# Mutational analysis of a minibinder against a LexA family protein

The target is a LexA family protein from Clostridiaceae.

Target sequence: MITEKQKKVLKAIHYYINANGISPSMRNLCDLLGLKSKSTIYSHLSNLQRDGFITKIDTIPRSIKITDAGLKEIKR

Starting minibinder sequence: SFEKEFREKIRKTLLDPESFEDYVEDTGEKSAEAYIDEMKEQVLASIETILDPEIRKKALKIAKEVLKEVKKELLANQ

Predicted structure:
Amino acid sequence: MITEKQKKVLKAIHYYINANGISPSMRNLCDLLGLKSKSTIYSHLSNLQRDGFITKIDTIPRSIKITDAGLKEIKR
Amino acid sequence: SFEKEFREKIRKTLLDPESFEDYVEDTGEKSAEAYIDEMKEQVLASIETILDPEIRKKALKIAKEVLKEVKKELLANQ
């Protein structure tokens, strides 16, 4: 089950990709979510990946992709 | 128009010095060519996740055009 915080982060990623044509950077996500620390965003992304809602490649900037499971949770 | 706004958003994102600085910080790579080639791959991969096929098709066409232009601009400013 997705948490409200996880859903908020997923929606921010989804919105950003649809508007900009590229996955957000950690800085972009901090700005969108009103967070001051990249480590907080990294923690949220790691949890989303663990739960199967996103994929990412840690050595590649802007590599976040929402999975089919993540998209289903956004629609609910 | 969607086409004009989408083109400008890609340009703004990729030409933003902070985007390049973040790339250097994350990868250790300082080459502008490496940066734009990697960002090109990520733009195309992200567009493939757009659900609406008509929007995806338009976005893909626009992205291929603007990525060529951005690469030329970045490398010309070396």

All structures and effects reported here are predictions from a structural model, plausible but untested by experiment.

## 1. Alanine 45 to serine

Mutating alanine 45 to serine in helix 3 of the starting binder, the first parent, leaves predicted affinity about the same. Ala45 rests against the target's Lys65, whereas serine only grazes it, which suggests that this contact contributes little. The parent is retained.

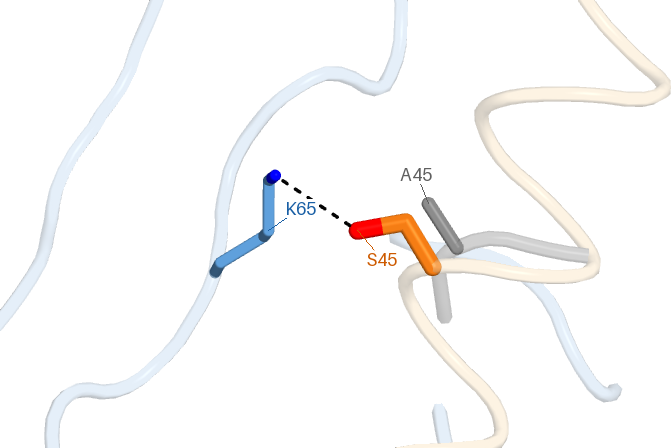
Binder alanine 45 to serine beside target Lys65, with the old side chain in gray, the new one in orange and the target in blue. Only one of the repeated predictions is pictured each time, with dashes for its possible hydrogen bonds; some don't hold up in repeat predictions, and the text doesn't count them.

## 2. Aspartate 22 to threonine and isoleucine 47 to valine

With aspartate 22 changed to threonine in helix 2 and isoleucine 47 to valine in helix 3, predicted affinity falls. In the parent, Asp22 forms a salt bridge with target Arg27, and Ile47 lies against target Gly21. The mutant cannot be placed reliably on the target, so its contacts are unknown, and neither mutation can be blamed alone. Both are dropped.

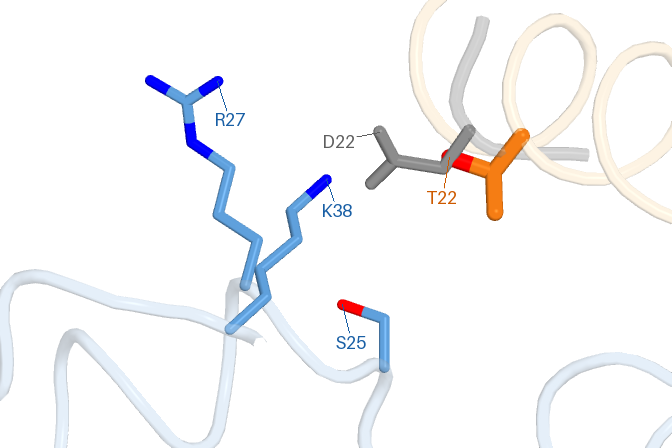
Binder aspartate 22 to threonine, with target Ser25, Arg27 and Lys38.

## 3. Aspartate 22 to leucine

Predicted affinity is essentially unchanged when aspartate 22 is mutated to leucine. The salt bridge to target Arg27 gives way to light contact with target Ser25 and Pro61. Elsewhere, binder Ser46, Ile50 and Leu51 gain contacts with target Ile17, Asn18 and Leu71, respectively. The salt bridge appears either dispensable or offset by these gains, and the parent stays.

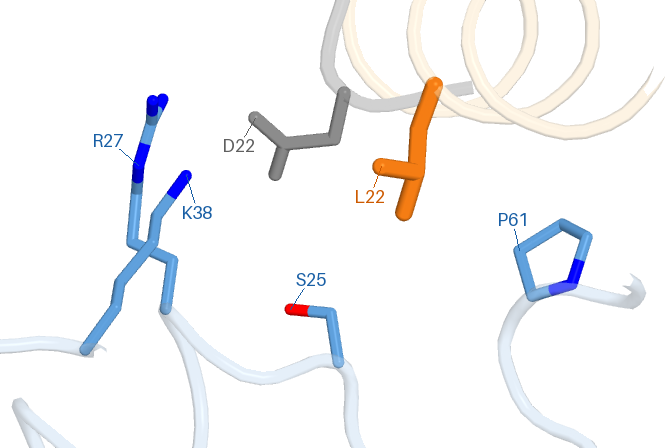
Binder aspartate 22 to leucine, with target Ser25, Arg27, Lys38 and Pro61.

## 4. Phenylalanine 6 to serine

Changing phenylalanine 6 to serine in helix 1 makes predicted affinity fall. The parent's aromatic ring covers target Asn20 and Gly21, while the mutant has no dependable modelled binding position. Glycine leaves its backbone open to a broad side chain, and serine is probably too small to cover it. The binder keeps Phe6.

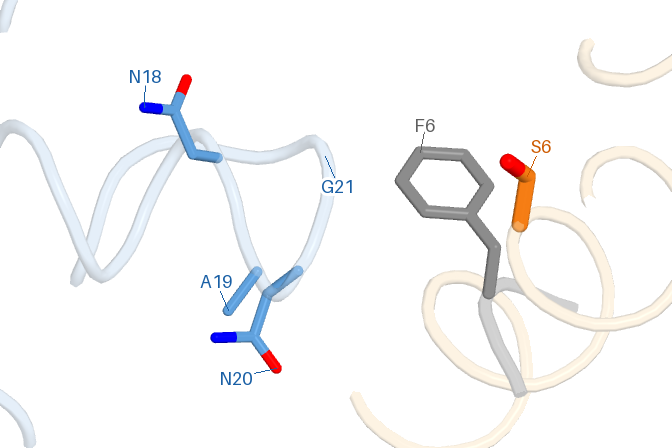
Binder phenylalanine 6 to serine, with target Asn18, Ala19, Asn20 and Gly21.

## 5. Leucine 51 to tryptophan

Leucine 51 to tryptophan, in a binder loop, has no appreciable effect on predicted affinity. Leucine only brushes target Leu71 and Lys75. The larger indole settles against that lysine, and binder Thr49 gains contact with target Lys65. The extra contact brings no evident benefit, and the mutation is not carried forward.

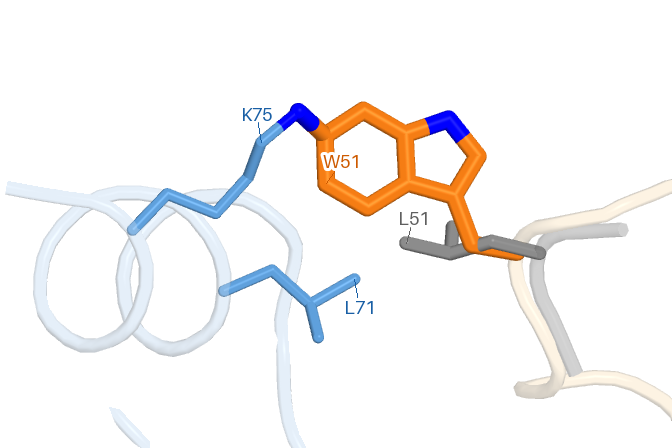
Binder leucine 51 to tryptophan, with target Leu71 and Lys75.

## 6. Aspartate 26 to leucine

When aspartate 26 is mutated to leucine in helix 2, predicted affinity rises sharply. Both side chains sit against target Pro61. Leucine probably suits the nonpolar proline ring better than a carboxylate, which is costly to withdraw from water.

Binder Phe6, Ser46 and Ile50 also gain contacts with target Ala19, Ile17 and Asn18, respectively, while binder Glu18 loses its packing against target Arg27. This mutant becomes the parent.

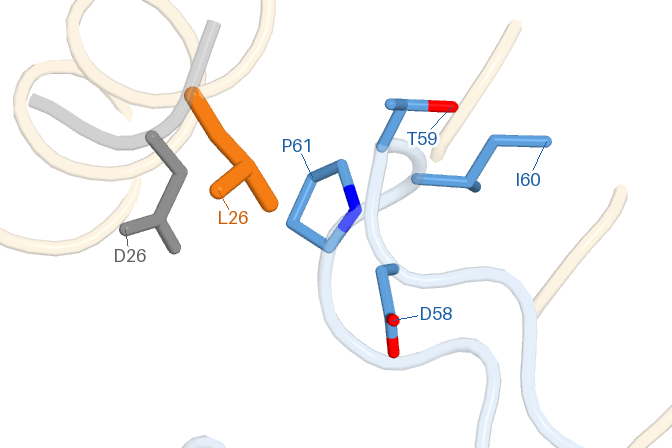
Binder aspartate 26 to leucine, with target Asp58, Thr59, Ile60 and Pro61.

## 7. Glutamine 42 to glutamate and serine 46 to asparagine

Combining glutamine 42 to glutamate with serine 46 to asparagine, both in helix 3, causes a large fall in predicted affinity. The parent's Gln42 lies against target Ile60 and Ser63 and hydrogen-bonds to target Lys65. Its Ser46 fits against target Ile17 and Ile22 and hydrogen-bonds to target Lys65 and Ser23, including the latter's backbone.

The mutant's placement is too uncertain to assign contacts. Added charge or added bulk could disturb this polar network, but the pair does not separate the two. Neither mutation is kept.

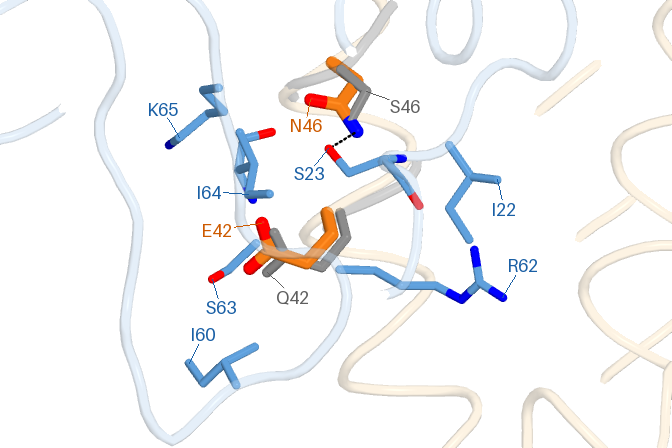
Binder glutamine 42 to glutamate and serine 46 to asparagine, with target residues including Ile22, Ser23, Ile60, Ser63 and Lys65.

## 8. Serine 46 to glutamine

Predicted affinity falls steeply with serine 46 to glutamine alone. Glutamine keeps contact with target Ile17 and a hydrogen bond to target Ser23, and adds one to the backbone of target Ile64. However, it loses the contact with target Ile22 and the bonds to target Lys65 and the Ser23 backbone.

Distant contacts shift too: binder Phe6 leaves target Ala19 and Asn20, while binder Ser19 gains a hydrogen bond to target Arg62. The longer side chain seems to fit only by displacing the binder, and the parent stands.

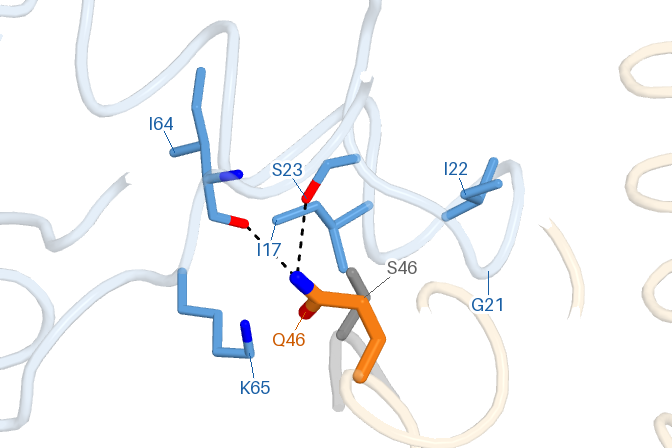
Binder serine 46 to glutamine, with target Ile17, Gly21, Ile22, Ser23, Ile64 and Lys65.

## 9. Glutamate 38 to aspartate

On shortening glutamate 38 to aspartate in helix 3, predicted affinity falls. Glutamate reaches target Ile60, whereas aspartate makes no lasting contact with the target. Among other shifts, binder Ile50 loses contact with target Asn18. Because the charge is conserved, shorter reach or aspartate's lower helix propensity is the likelier cause. The binder retains Glu38.

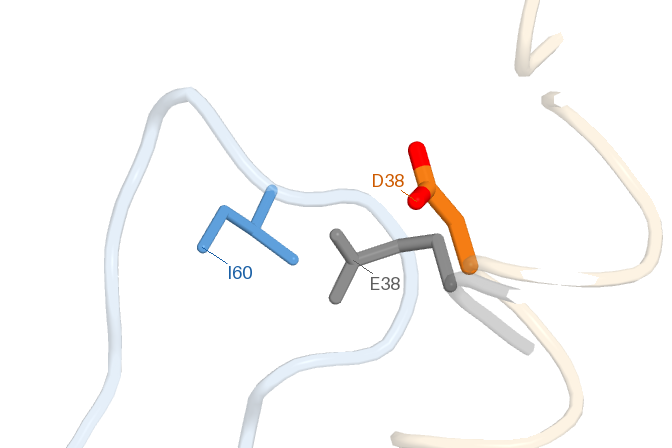
Binder glutamate 38 to aspartate, with target Ile60.

## 10. Lysine 9 to histidine

Lysine 9 to histidine, in helix 1, produces a fall in predicted affinity. Histidine preserves lysine's contact with target Asn20 and adds a hydrogen bond to the backbone of target Ala19. These contacts do not explain the loss, and the mutation is set aside.

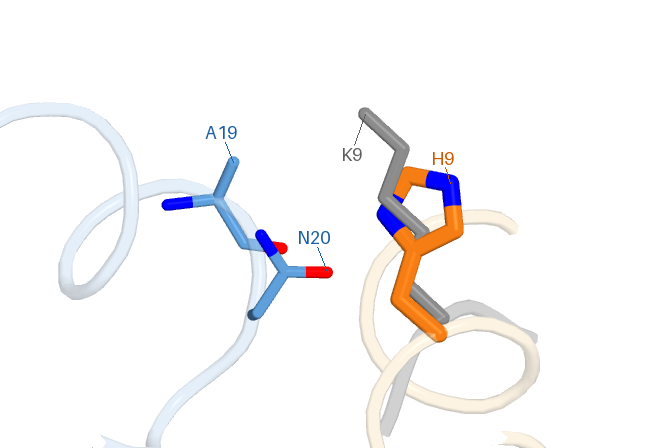
Binder lysine 9 to histidine, with target Ala19 and Asn20.

## 11. Serine 46 to glycine

With serine 46 mutated to glycine, predicted affinity falls. Glycine only skims target Ile17 and Gly21, and serine's hydrogen bonds to target Ser23 and Lys65 disappear. Nearby, binder Gln42 exchanges target Ser63 for Ile22, and binder Ala45 loses target Lys65. Removing the hydroxyl and making the helix more flexible may both contribute. The parent is unchanged.

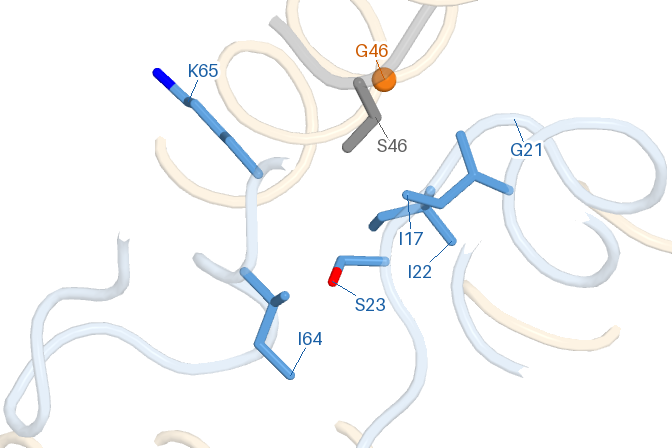
Binder serine 46 to glycine, with target Ile17, Gly21, Ile22, Ser23, Ile64 and Lys65.

## 12. Lysine 9 to asparagine

Lysine 9 to asparagine gives a rise in predicted affinity. Asparagine maintains contact with target Asn20 and hydrogen-bonds to the backbone of target Ala19, while binder Gln42 gains contact with target Ile22. Histidine makes the same local contacts with the opposite outcome, so the hydrogen bond alone cannot account for the gain. The compact amide may fit more easily than a ring. This mutant, carrying Leu26 and Asn9, becomes the parent.

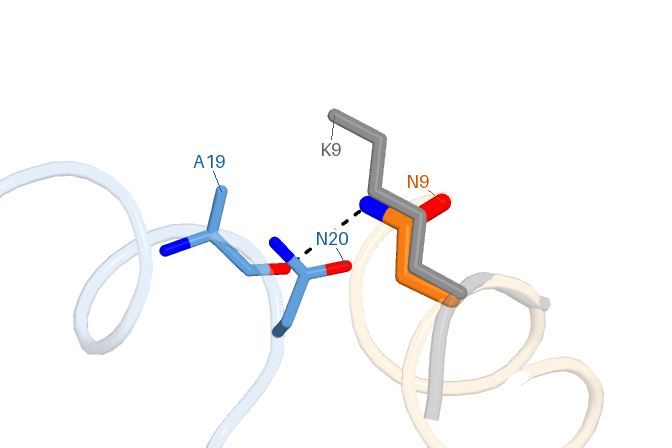
Binder lysine 9 to asparagine, with target Ala19 and Asn20.

## 13. Methionine 39 to valine

Mutating methionine 39 to valine in helix 3 makes predicted affinity fall sharply. Methionine lightly touches target Ile22, Pro61 and Arg62, and valine retains only the faint Ile22 contact. Binder Ser19 gains a hydrogen bond to target Arg62. Such modest changes hardly explain so large an effect, although a short, β-branched residue may fill space poorly or weaken the helix. The binder keeps Met39.

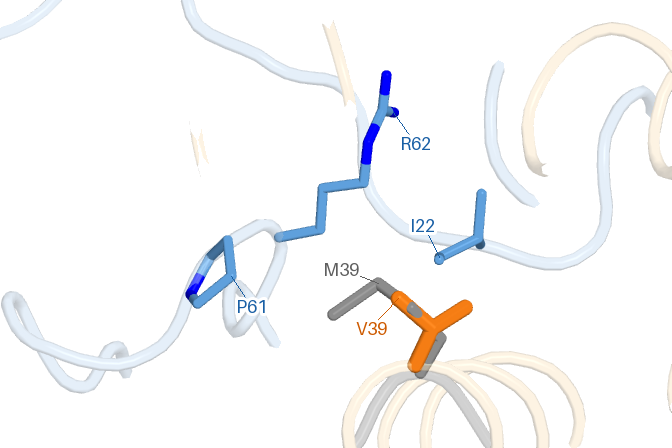
Binder methionine 39 to valine, with target Ile22, Pro61 and Arg62.

## 14. Glutamate 38 to proline

For glutamate 38 to proline, predicted affinity falls by a wide margin. Contact with target Ile60 is lost, although binder Thr13 now meets target Ile22 and binder Ser19 hydrogen-bonds to target Arg62. Proline lacks the backbone amide hydrogen used in helical bonding and probably distorts helix 3. The mutant is discarded.

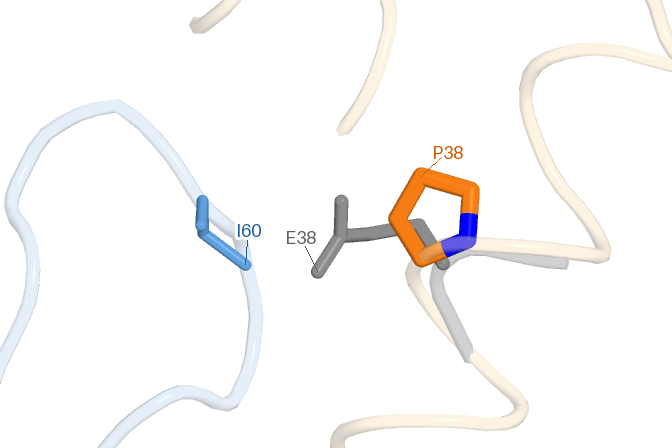
Binder glutamate 38 to proline, with target Ile60.

## 15. Glutamate 38 to aspartate in the Asn9 parent

When glutamate 38 is changed to aspartate in the parent carrying Asn9, predicted affinity again falls. Aspartate makes no persistent target contact, and this time binder Gln42 also loses its hold on target Ile60. The preference for glutamate thus holds in both backgrounds, and the parent is retained.

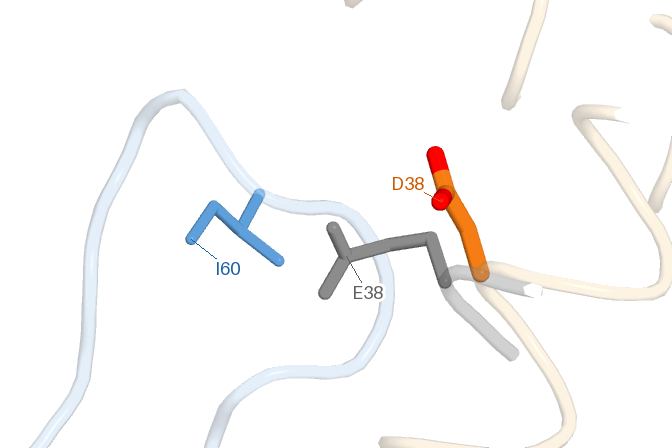
Binder glutamate 38 to aspartate, shown with target Ile60.

## 16. Isoleucine 10 to leucine and isoleucine 50 to serine

With isoleucine 10 changed to leucine in helix 1 and isoleucine 50 to serine in helix 3, predicted affinity rises. Binder Ile10 only grazes target Asn20 and Gly21, whereas Leu10 sits against that asparagine. Binder Ile50 contacts target Asn18, whereas Ser50 lies against target Ile17 and Ile66 and hydrogen-bonds to the latter's backbone.

The wider interface adjusts. Binder Thr13 gains a hydrogen bond to target Asn20, and binder Leu26 extends onto target Thr59 and Ile60. Binder Glu38 loses target Ile60, and binder Ser46 loses target Ile17 and its bond to the target Ser23 backbone. A small residue at position 50 may permit a closer approach, but neither mutation is tested alone. Both are carried forward.

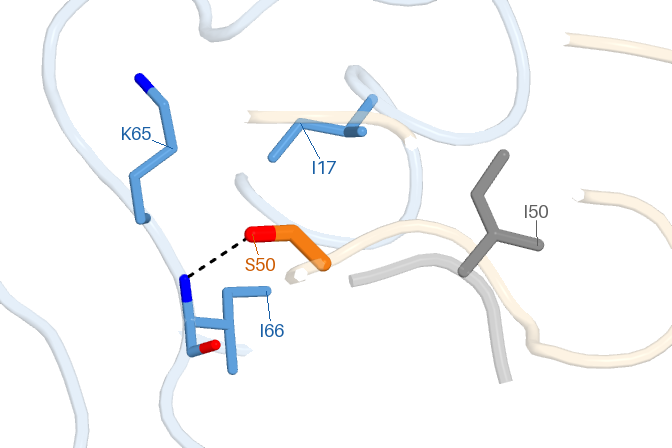
Binder isoleucine 50 to serine, with target Ile17, Lys65 and Ile66 and the old binder superimposed on the new pose.

## 17. Phenylalanine 6 to lysine

Predicted affinity falls on mutation of phenylalanine 6 to lysine. The ring's coverage of target Ala19, Asn20 and Gly21 is replaced by a hydrogen bond to the backbone of target Asn18. Binder Gln42 and Ser46 both lose contact with target Ile22, though binder Leu10 gains it. Together with the serine mutant at position 6, this suggests that a broad nonpolar face serves better here than a polar group. The binder retains Phe6.

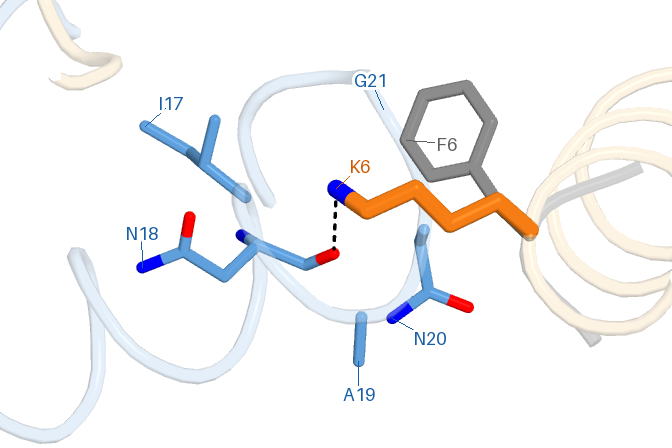
Binder phenylalanine 6 to lysine, with target Ile17 through Gly21.

## 18. Isoleucine 36 to leucine and serine 50 to leucine

Pairing isoleucine 36 to leucine with serine 50 to leucine, both in helix 3, leads to a steep fall in predicted affinity. Neither side chain at position 36 engages the target consistently. Binder Leu50 contacts target Asn18, as isoleucine does, and gives up target Ile17 and Ile66 along with the backbone hydrogen bond. Binder Leu26 also withdraws from target Thr59 and Ile60.

This partial reversal is consistent with a preference for a small polar residue at position 50, although an effect of Leu36 on the binder's fold cannot be excluded. Neither mutation is kept.

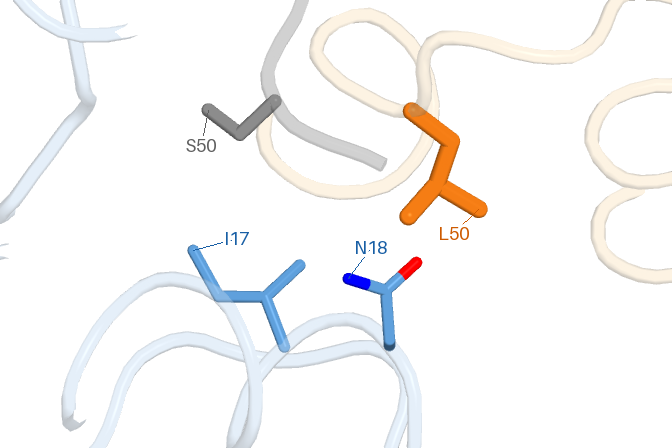
Binder serine 50 to leucine, with target Ile17 and Asn18 and the old binder superimposed on the new pose.

## Final design and target preferences

The best design is mutant 16, whose predicted affinity is far above that of the starting binder and whose interface is modelled with confidence. It combines lysine 9 to asparagine, isoleucine 10 to leucine, aspartate 26 to leucine and isoleucine 50 to serine.

Final sequence: SFEKEFRENLRKTLLDPESFEDYVELTGEKSAEAYIDEMKEQVLASIETSLDPEIRKKALKIAKEVLKEVKKELLANQ

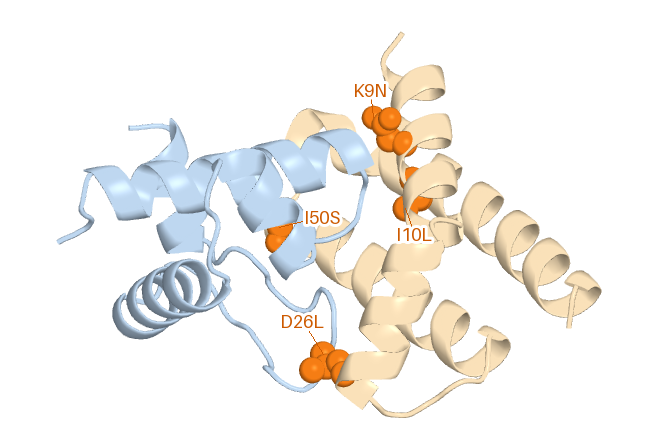
The whole final complex, with the target in pale blue, the binder in pale orange and side chains that differ from the start as orange spheres.

The predictions favor a nonpolar side chain at binder position 26, facing the target loop from Thr59 to Pro61. Leucine here gives the only large single-step gain. On the same helix, binder Glu18 and Asp22 form salt bridges with target Arg27, although position 22 tolerates leucine in the starting design.

Against target Ala19 to Gly21, the predictions favor an aromatic ring at binder position 6 and a compact amide at position 9, accompanied by Leu10 and Thr13. In helix 3, they favor serine at position 46, which joins binder Gln42 in engaging the target surface formed by Ile22, Ser23 and Lys65. Serine also appears suited to position 50, beside the backbone of target Ile66, though that evidence comes only from double mutants. The binder's long, helix-compatible Glu38 and Met39 are preferred to their tested replacements, even though Glu38 makes no lasting target contact in the final model.

The predictions argue against serine or lysine at binder position 6, histidine at 9, aspartate or proline at 38, valine at 39, glutamine or glycine at 46, and probably a bulky aliphatic residue at 50. An added hydrogen bond or contact is not enough by itself to raise predicted affinity, and the favored side chains are those that also appear to fit the available space and preserve the binder's helices.